# Side-chain choices in a minibinder for L-2,4-diaminobutyric acid acetyltransferase

The starting design was a helical minibinder of 79 residues that laid its first helix along the target, L-2,4-diaminobutyric acid acetyltransferase from Actinomycetes. All structures and changes in binding described here were computed, and none was checked by measurement.

Target sequence: MSSALQTPLAPSTPRRTVALRQPTVDDGGELWRMATESQTLDVNTSYAYLLWCRDFGTTSLMAEIDGEPAGFVIGYVRPENPETLMIWQVAVDSSHRGQGLARTLLDGLVDRVPGVTRMETTITDDNRASIALFTSFAKRRDASIQRDDLFGDHHFPDNHDAERLYTIAPLS

Starting design: DEEAEEMADDLEYEVYELESRIDERLAQDPPPNPPALENLRSEVESLLEEVKAARRRGAGSDRYEEMESMLDRLIRRLQ

Computed backbone of the complex, before any changes:
Amino acid sequence: MSSALQTPLAPSTPRRTVALRQPTVDDGGELWRMATESQTLDVNTSYAYLLWCRDFGTTSLMAEIDGEPAGFVIGYVRPENPETLMIWQVAVDSSHRGQGLARTLLDGLVDRVPGVTRMETTITDDNRASIALFTSFAKRRDASIQRDDLFGDHHFPDNHDAERLYTIAPLS
Amino acid sequence: DEEAEEMADDLEYEVYELESRIDERLAQDPPPNPPALENLRSEVESLLEEVKAARRRGAGSDRYEEMESMLDRLIRRLQ
Repeated sequence: MSSALQTPLAPSTPRRTVALRQPTVDDGGELWRMATESQTLDVNTSYAYLLWCRDFGTTSLMAEIDGEPAGFVIGYVRPENPETLMIWQVAVDSSHRGQGLARTLLDGLVDRVPGVTRMETTITDDNRASIALFTSFAKRRDASIQRDDLFGDHHFPDNHDAERLYTIAPLS
Repeated sequence: DEEAEEMADDLEYEVYELESRIDERLAQDPPPNPPALENLRSEVESLLEEVKAARRRGAGSDRYEEMESMLDRLIRRLQ
């Protein structure tokens, strides 16, 4: 996006090379660190991230910039609806802003998982970032996005806000 | 045109993410000390400059005006 014609104004930060790869067990600790440092994600136990990397690595993606971990998306294909990819979490390291990583991770993951025609995720009503991310994804795919009740606050044994189901289809 | 839309989408996500993170941090006990507040303020100011630069390229989009307004409010909260 930067142009030499912007000499009187400072150019935008140049884009760096983003590398996308499947996480492995060795990445589980780093996913846990990124989730913890986000301040806004539900942080699971470190054990949960290790299991996700082991068992759901093929439906997850990690971003690196210059060899440094920069973000991730983790998800899984629903066992009882194998055409549906459920997105569990998306995180971008605050030190790597301006690279479009959340978009790149989500688009990159969907392009790598064969056979899915539907995406699901759950989002609390106050999570405007995630709502914007998935709404933008649906627009890029010329897909509809629907919001439904799924997990009410009464389902949670702790003080957790309701999680609304967002369904995006069709994926092409 | 599509690159302009992607840029606005990307920045919008980052603005909302930053707002959320700051809301959570300010709600913690203890609240941020002065150096931590300055670091948060610096993050907001940096993103504001990115939004302003993108706005000049997108000329008059209401989305950028809303983003700038949100970031200005965050700067005030971090004084």

Two binder tyrosines occupied the middle of the interface. Y13 rested on target A102, A129 and L133, and Y16 on target R128, A129 and A132. Around them, acidic binder residues formed salt bridges with basic target residues: E5 with K139, E6 with R103, D10 with R15 and R103, E19 with R128, and E43, from the second helix, with R97. Binder D9, E14 and Q28 made hydrogen bonds to target S136, the G98 backbone and Q39, respectively.

## Candidate 1: M7R

Binder M7, in the first helix, only grazed target R15. With M7R, association was predicted to be favored over the starting design.

The arginine hydrogen-bonded to the backbone of target G98, plausibly because it offers a long reach and donor groups that methionine lacks. Binder E17 and L18 also picked up contacts with target R97, although binder D10 lost its bridge to target R15. M7R was carried forward in the best design so far.

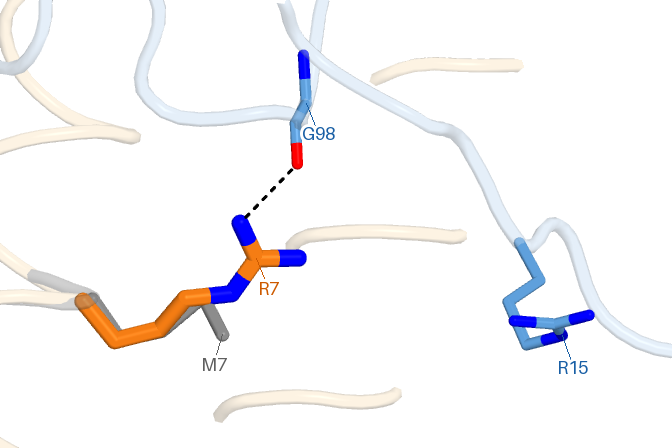
M7R near target R15 and G98, with the old side chain in gray, the new one in orange and target residues in blue. The close-ups each come from a single predicted structure, whose polar contacts are dashed; some don't hold up in repeat predictions, and the text doesn't count them.

## Candidate 2: Y16D

Binder Y16 lay across target R128, A129 and A132. In the model, Y16D appeared to impair binding severely.

The aspartate formed a salt bridge with target R128 and still touched A129, but no longer reached A132. The new charge pair probably could not repay the loss of a large packing surface, and the tyrosine stayed.

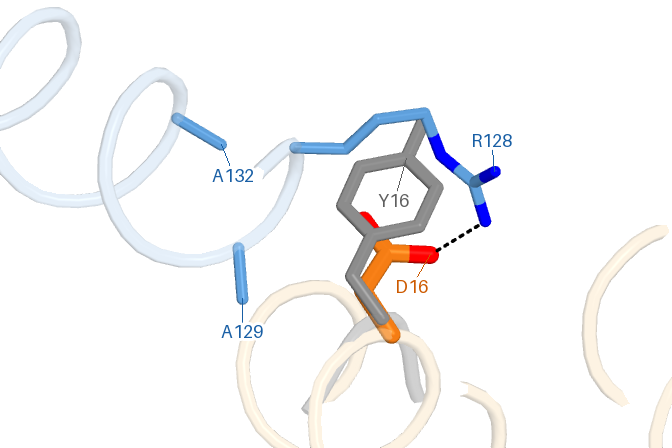
Y16D beside target R128, A129 and A132.

## Candidate 3: R7K, Y16F, S20P and Q28G

Binder R7 and Q28 hydrogen-bonded to target G98 and Q39, respectively. Binder Y16 covered target R128, A129 and A132, while S20 brushed target T40. Introducing these substitutions lowered predicted binding.

Both hydrogen bonds disappeared, as did the bridge from binder E19 to target R128. F16 kept the tyrosine's contacts, and P20 settled against target T40. The lost bonds or a proline straining the helix could be responsible, but their effects could not be separated.

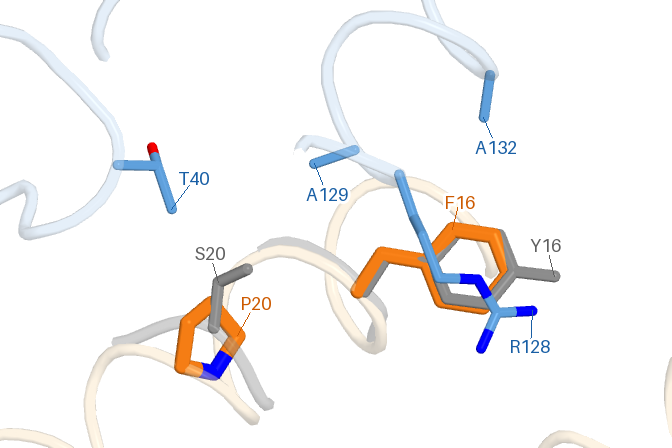
Y16F and S20P with target T40, R128, A129 and A132.

## Candidate 4: E6A, D9K, D10T and Y16F

Binder E6 and D10 paired with target R103, D9 engaged target S136 and K139, and Y16 lay on the target helix bearing R128. Together, the substitutions amounted to a heavy predicted loss for binding.

The model found no reliable placement for this binder. Stripping away neighboring acids and adding a lysine likely spoiled the charge match with a basic surface, though no single substitution could be blamed.

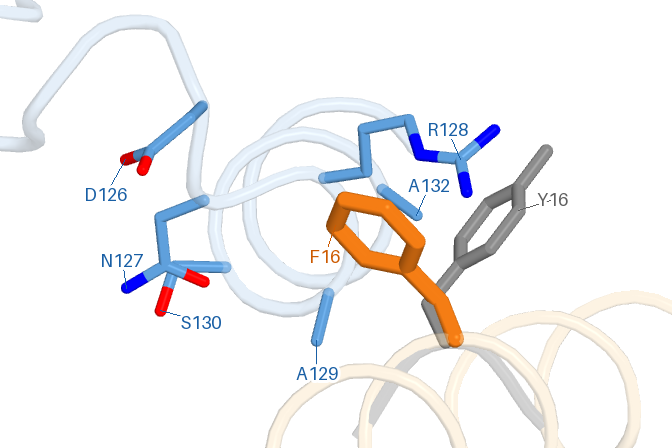
Y16F, with the variant laid onto the earlier design's pose, near target D126, N127, R128, A129, S130 and A132.

## Candidate 5: Y13M, E14D, S20Y and R21S

Binder Y13 sat on target A102, A129 and L133, and E14 touched target R97 and bonded to the G98 backbone. Binder S20 skimmed target T40, while R21 lay against target S38 and Q39, near the like-charged R97. According to the prediction, this variant bound worse than the best design so far.

M13 kept the same neighbors, and D14 kept the hydrogen bond but slipped off target R97. Y20 and S21 made only glancing contact. Thinner packing at several positions may explain the decline.

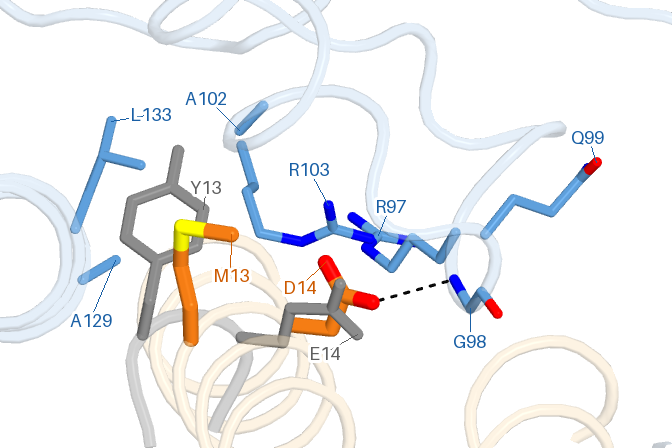
Y13M and E14D among target R97, G98, Q99, A102, R103, A129 and L133.

## Candidate 6: Y16V

This candidate changed only binder Y16, the ring over target R128, A129 and A132. Y16V was predicted to make the binder much worse at holding the target.

Valine touched target R128 and A129 but fell short of A132, and a bridge regained between binder E5 and target K139 did not compensate. Since both aspartate and valine fared badly, short length seemed a likelier problem than polarity.

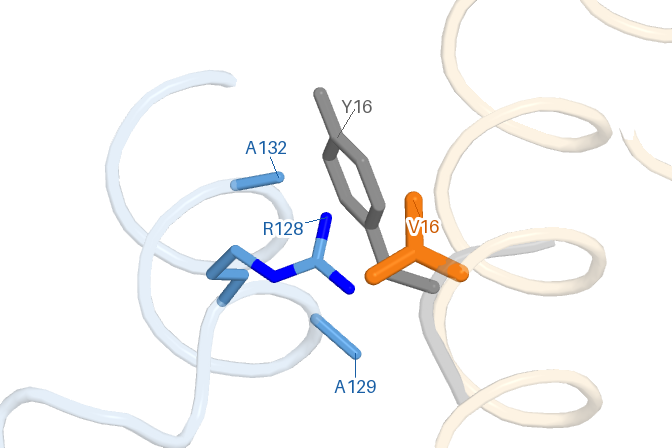
Y16V facing target R128, A129 and A132.

## Candidate 7: E6Y

Binder E6 leaned on target R103 and formed a salt bridge with it. For the binder carrying E6Y, computed association was on par with the best design so far.

The tyrosine gave up the bridge but lay against both target R103 and R140. Aromatic rings pack well on arginine, so one kind of contact may have replaced another. The substitution was not kept.

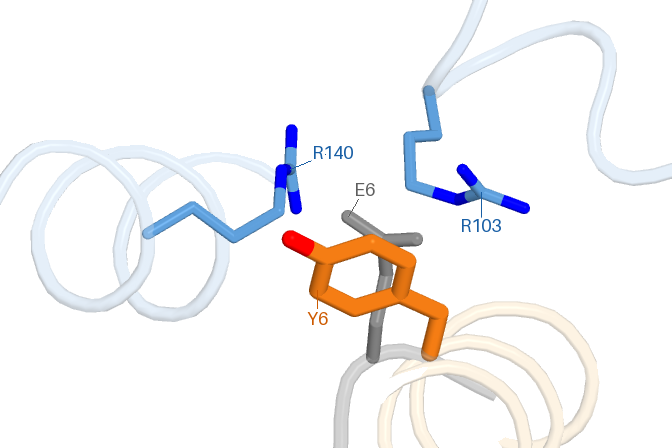
E6Y with target R103 and R140.

## Candidate 8: Y13M

Binder Y13 covered the nonpolar patch of target A102, A129 and L133. Modeled alone, Y13M appeared to weaken binding greatly.

Methionine reached the same residues, but binder D10, L18 and Q28 lost packing or hydrogen bonding with target R103, R97 and Q39, respectively. A flexible chain may seat the helix less firmly than a broad, rigid ring. The contacts did not explain why the decline was milder in candidate 5, which also contained Y13M.

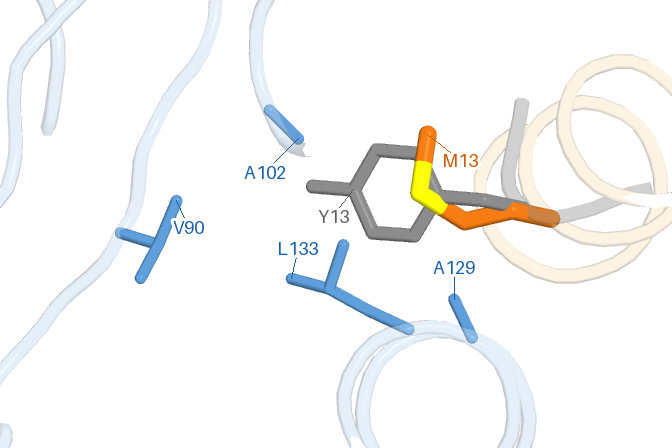
Y13M against target V90, A102, A129 and L133.

## Candidate 9: E24D

Binder E24, late in the first helix, rested against target Q39. Introducing E24D left predicted binding essentially intact.

The shorter aspartate only brushed target Q39 and T40, suggesting that the original contact contributed little. The best design so far was unchanged.

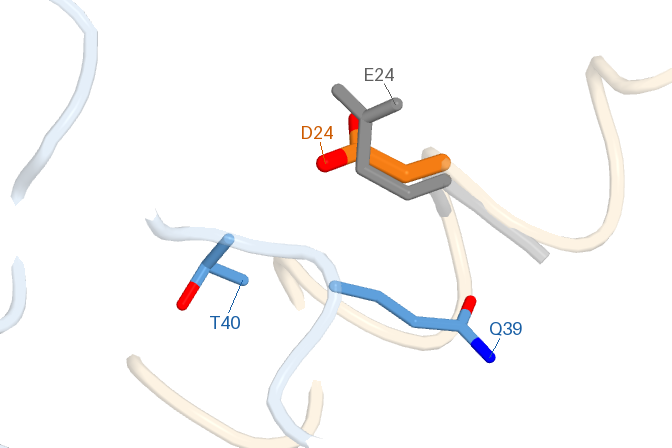
E24D near target Q39 and T40.

## Candidate 10: Y16R

Here arginine replaced binder Y16, the partner of target R128, A129 and A132. In the prediction, Y16R was close to a non-event for binding, and it was not adopted.

R16 packed on target R128 and A129 despite the like charge of R128. Binder D9 lost its hydrogen bond to target S136, and binder E19 its bridge to target R128. Arginine missed target A132 just as aspartate and valine had, so that contact could not account for their decline. Its length and flat end group may have stood in for the ring.

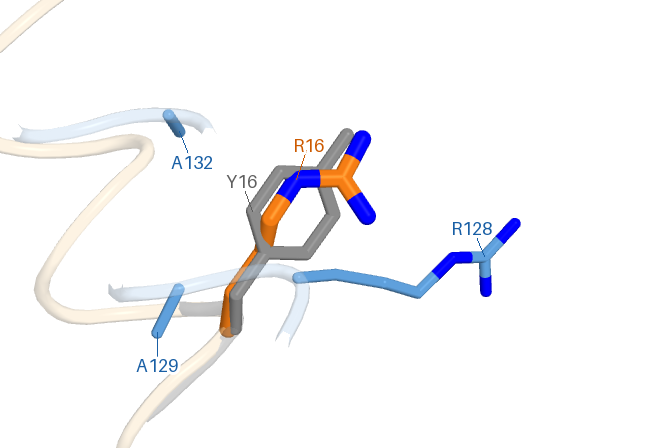
Y16R alongside target R128, A129 and A132.

## Candidate 11: L18R

Binder L18 lay against target R97. According to the prediction, the L18R variant bound less well than the best design so far.

R18 still touched target R97, but nearby contacts shifted. Binder R7 lost its hydrogen bond to target G98, binder D10 left target G100, and binder E17 took over from E14 in packing on target R97. A positive charge beside that arginine may have unsettled the fit along the target loop.

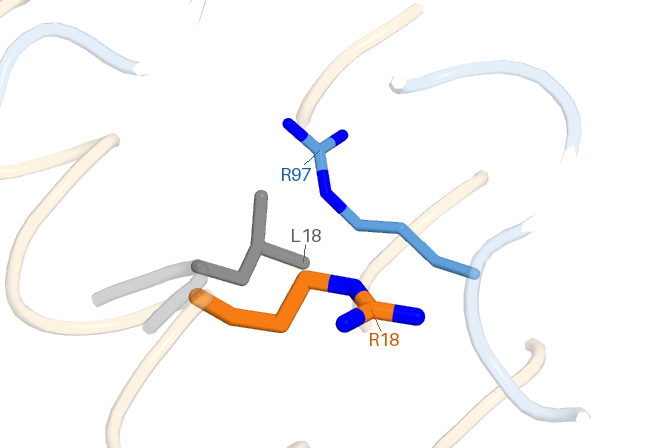
L18R next to target R97.

## Candidate 12: D10Q, L18F, Q28E and E43S

Binder D10 touched target G100 and paired with R103. Binder L18 and E43 both engaged target R97, and Q28 bonded to target Q39. The combination was predicted to leave the binder far worse at holding the target.

No dependable bound structure emerged. Removing acidic partners of both target R103 and R97 was a plausible cause, but the individual effects remained unknown.

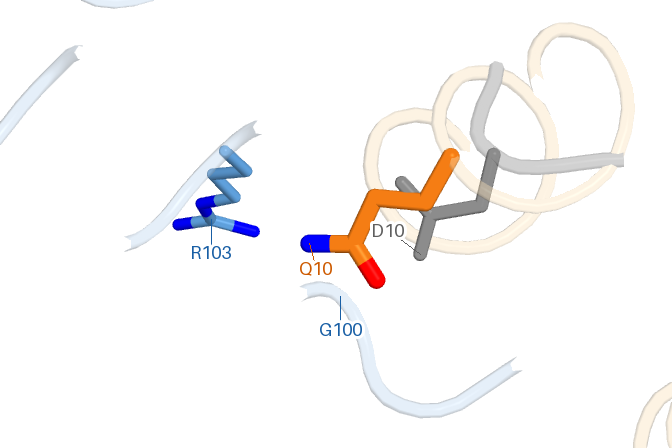
D10Q with target G100 and R103.

## Candidate 13: E17D

Binder E17 bridged to target R97 and touched A129. With E17D, modeled association was about level with the best design so far.

Aspartate kept the salt bridge and lost the contact with target A129, which therefore seemed dispensable. The glutamate was retained.

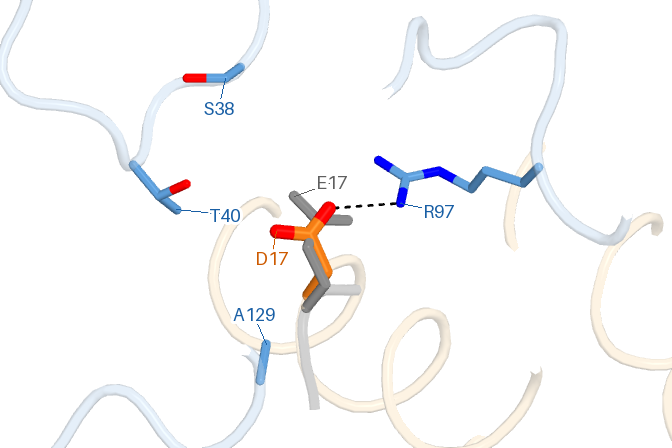
E17D amid target S38, T40, R97 and A129.

## Candidate 14: D9N, E14D, Q28D and E43Y

Binder D9 engaged target S136 and K139, E14 the target loop at R97 and G98, Q28 target Q39, and E43 target R97. Modeled together, these substitutions appeared to impair binding sharply.

The complex could not be placed with confidence. Losing the charges that faced target K139 and R97 may have contributed, though neither change was tested alone.

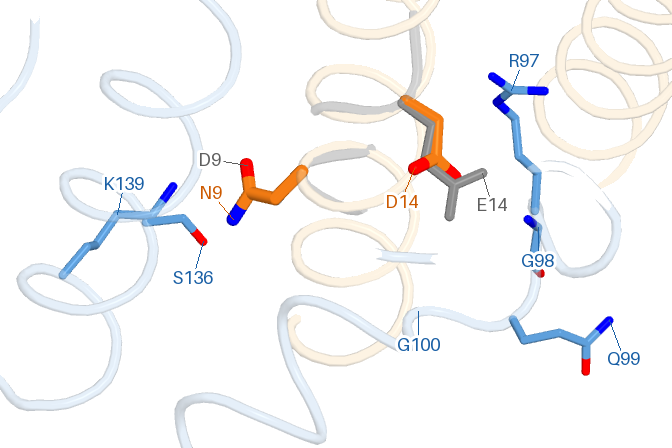
E14D and D9N, with the variant laid onto the earlier design's pose, near target R97, G98, Q99, G100, S136 and K139.

## Candidate 15: D9V, E14D, S20E and E24P

Binder D9 bonded to target S136 and K139, and E14 met target R97 and G98. Binder S20 and E24 touched target T40 and Q39, respectively, the former only faintly. Introducing this set lowered predicted binding by a wide margin.

V9 hardly reached target S136 and made no polar bonds, whereas D14 kept the glutamate's contacts and E20 rested on target T40. P24 scarcely met target Q39, and binder Q28 lost its hydrogen bond there. Both the missing acid at position 9 and the helical proline were reasonable suspects.

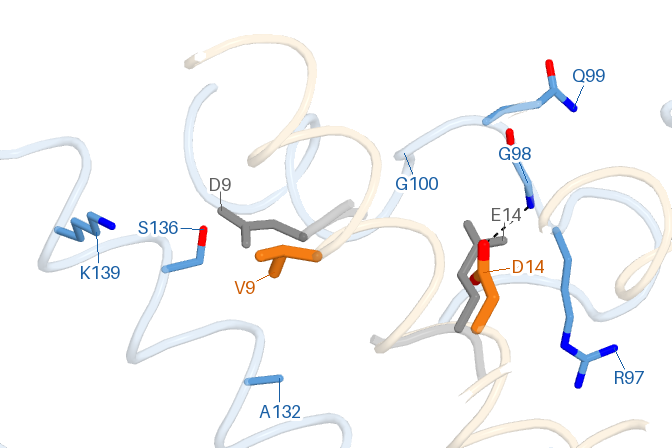
E14D and D9V with target R97, G98, Q99, G100, A132, S136 and K139.

## Candidate 16: Y16F

This substitution removed just the hydroxyl from binder Y16, which lay on target R128, A129 and A132. Y16F came out roughly neutral for predicted binding and was not carried forward.

Phenylalanine preserved those contacts, so the hydroxyl seemed unnecessary. The declines in candidates 3 and 4 thus probably arose from their other substitutions.

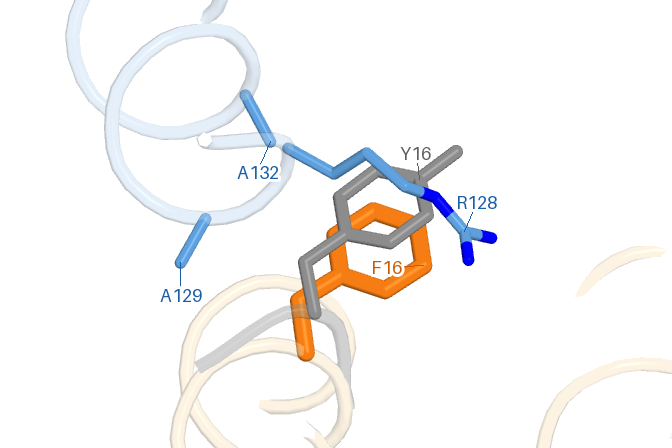
Y16F over target R128, A129 and A132.

## Candidate 17: Y13L

Binder Y13 spanned target A102, A129 and L133. According to the prediction, the Y13L variant bound far worse than the best design so far.

Leucine no longer reached target A102, and binder R7, D9 and D10 lost interactions with target G98, K139 and G100, respectively. Taken with Y13M, this suggested that hydrophobicity was insufficient and that the site needed the tyrosine's size or shape.

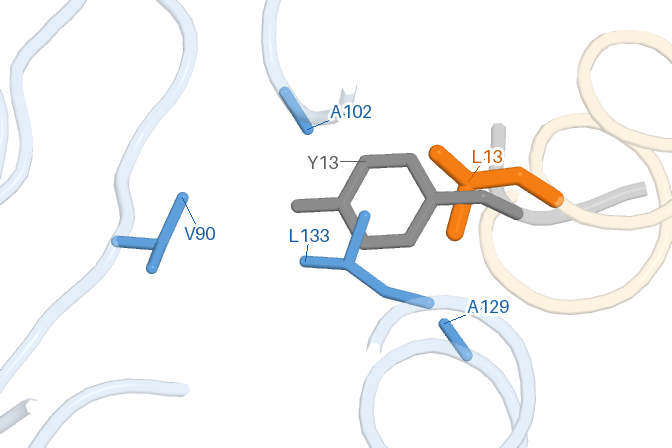
Y13L with target V90, A102, A129 and L133.

## Candidate 18: E6D, E24H, E50D and M70I

Binder E6 paired with target R103, and E24 touched target Q39. Binder E50, in the second helix, had no lasting target contact, and M70, in the third, grazed target R128. These substitutions were predicted to make the binder better at holding the target, and all were kept.

D6 preserved the bridge to target R103, H24 packed on target T40, and I70 remained marginal. D50 formed a salt bridge with target R97 as binder E43 lost its own. Binder E5 regained target K139, while binder R7 lost its bond to target G98 and binder L18 left target R97. Better pairing around that arginine may have helped, but no substitution could be credited individually.

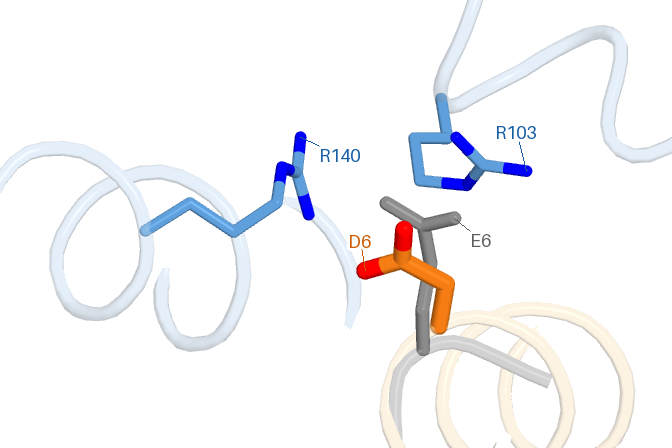
E6D beside target R103 and R140.

## What the predictions favor against this target

The best design overall was candidate 18, which carried M7R, E6D, E24H, E50D and M70I. It was predicted to bind better than the starting design, with a confidently modeled interface.

Final design: DEEAEDRADDLEYEVYELESRIDHRLAQDPPPNPPALENLRSEVESLLEDVKAARRRGAGSDRYEEMESILDRLIRRLQ

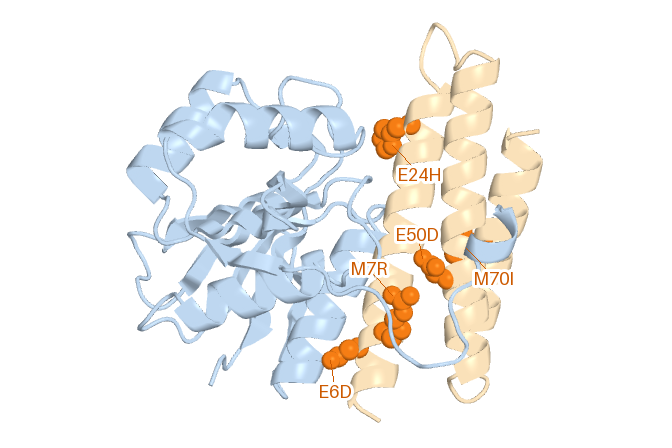
The whole final complex, with the target in pale blue, the binder in pale orange and side chains that differ from the start as orange spheres.

The predictions favored large side chains at the center of the binder's first helix. Position 13, over target A102, A129 and L133, did best as tyrosine. Position 16, against target R128 and A129, accepted tyrosine, phenylalanine or arginine.

Around this core, the predictions favored acids facing the target's basic residues: binder E5 at K139, D6 and D10 at R103, E19 at R128, and E14 and D50 at R97. Binder S46 and L47 also met target R97 in the final model. Arginine was preferred to methionine at binder position 7, although its hydrogen bond did not persist. Positions 6, 17 and 24 tolerated the single substitutions tried.

The choices most clearly disfavored were methionine or leucine at binder position 13, short side chains at 16, and arginine at 18. Replacing D9 or D10, or putting proline in the first helix, also accompanied weaker predicted binding, but only in combination with other substitutions, so those warnings are less certain.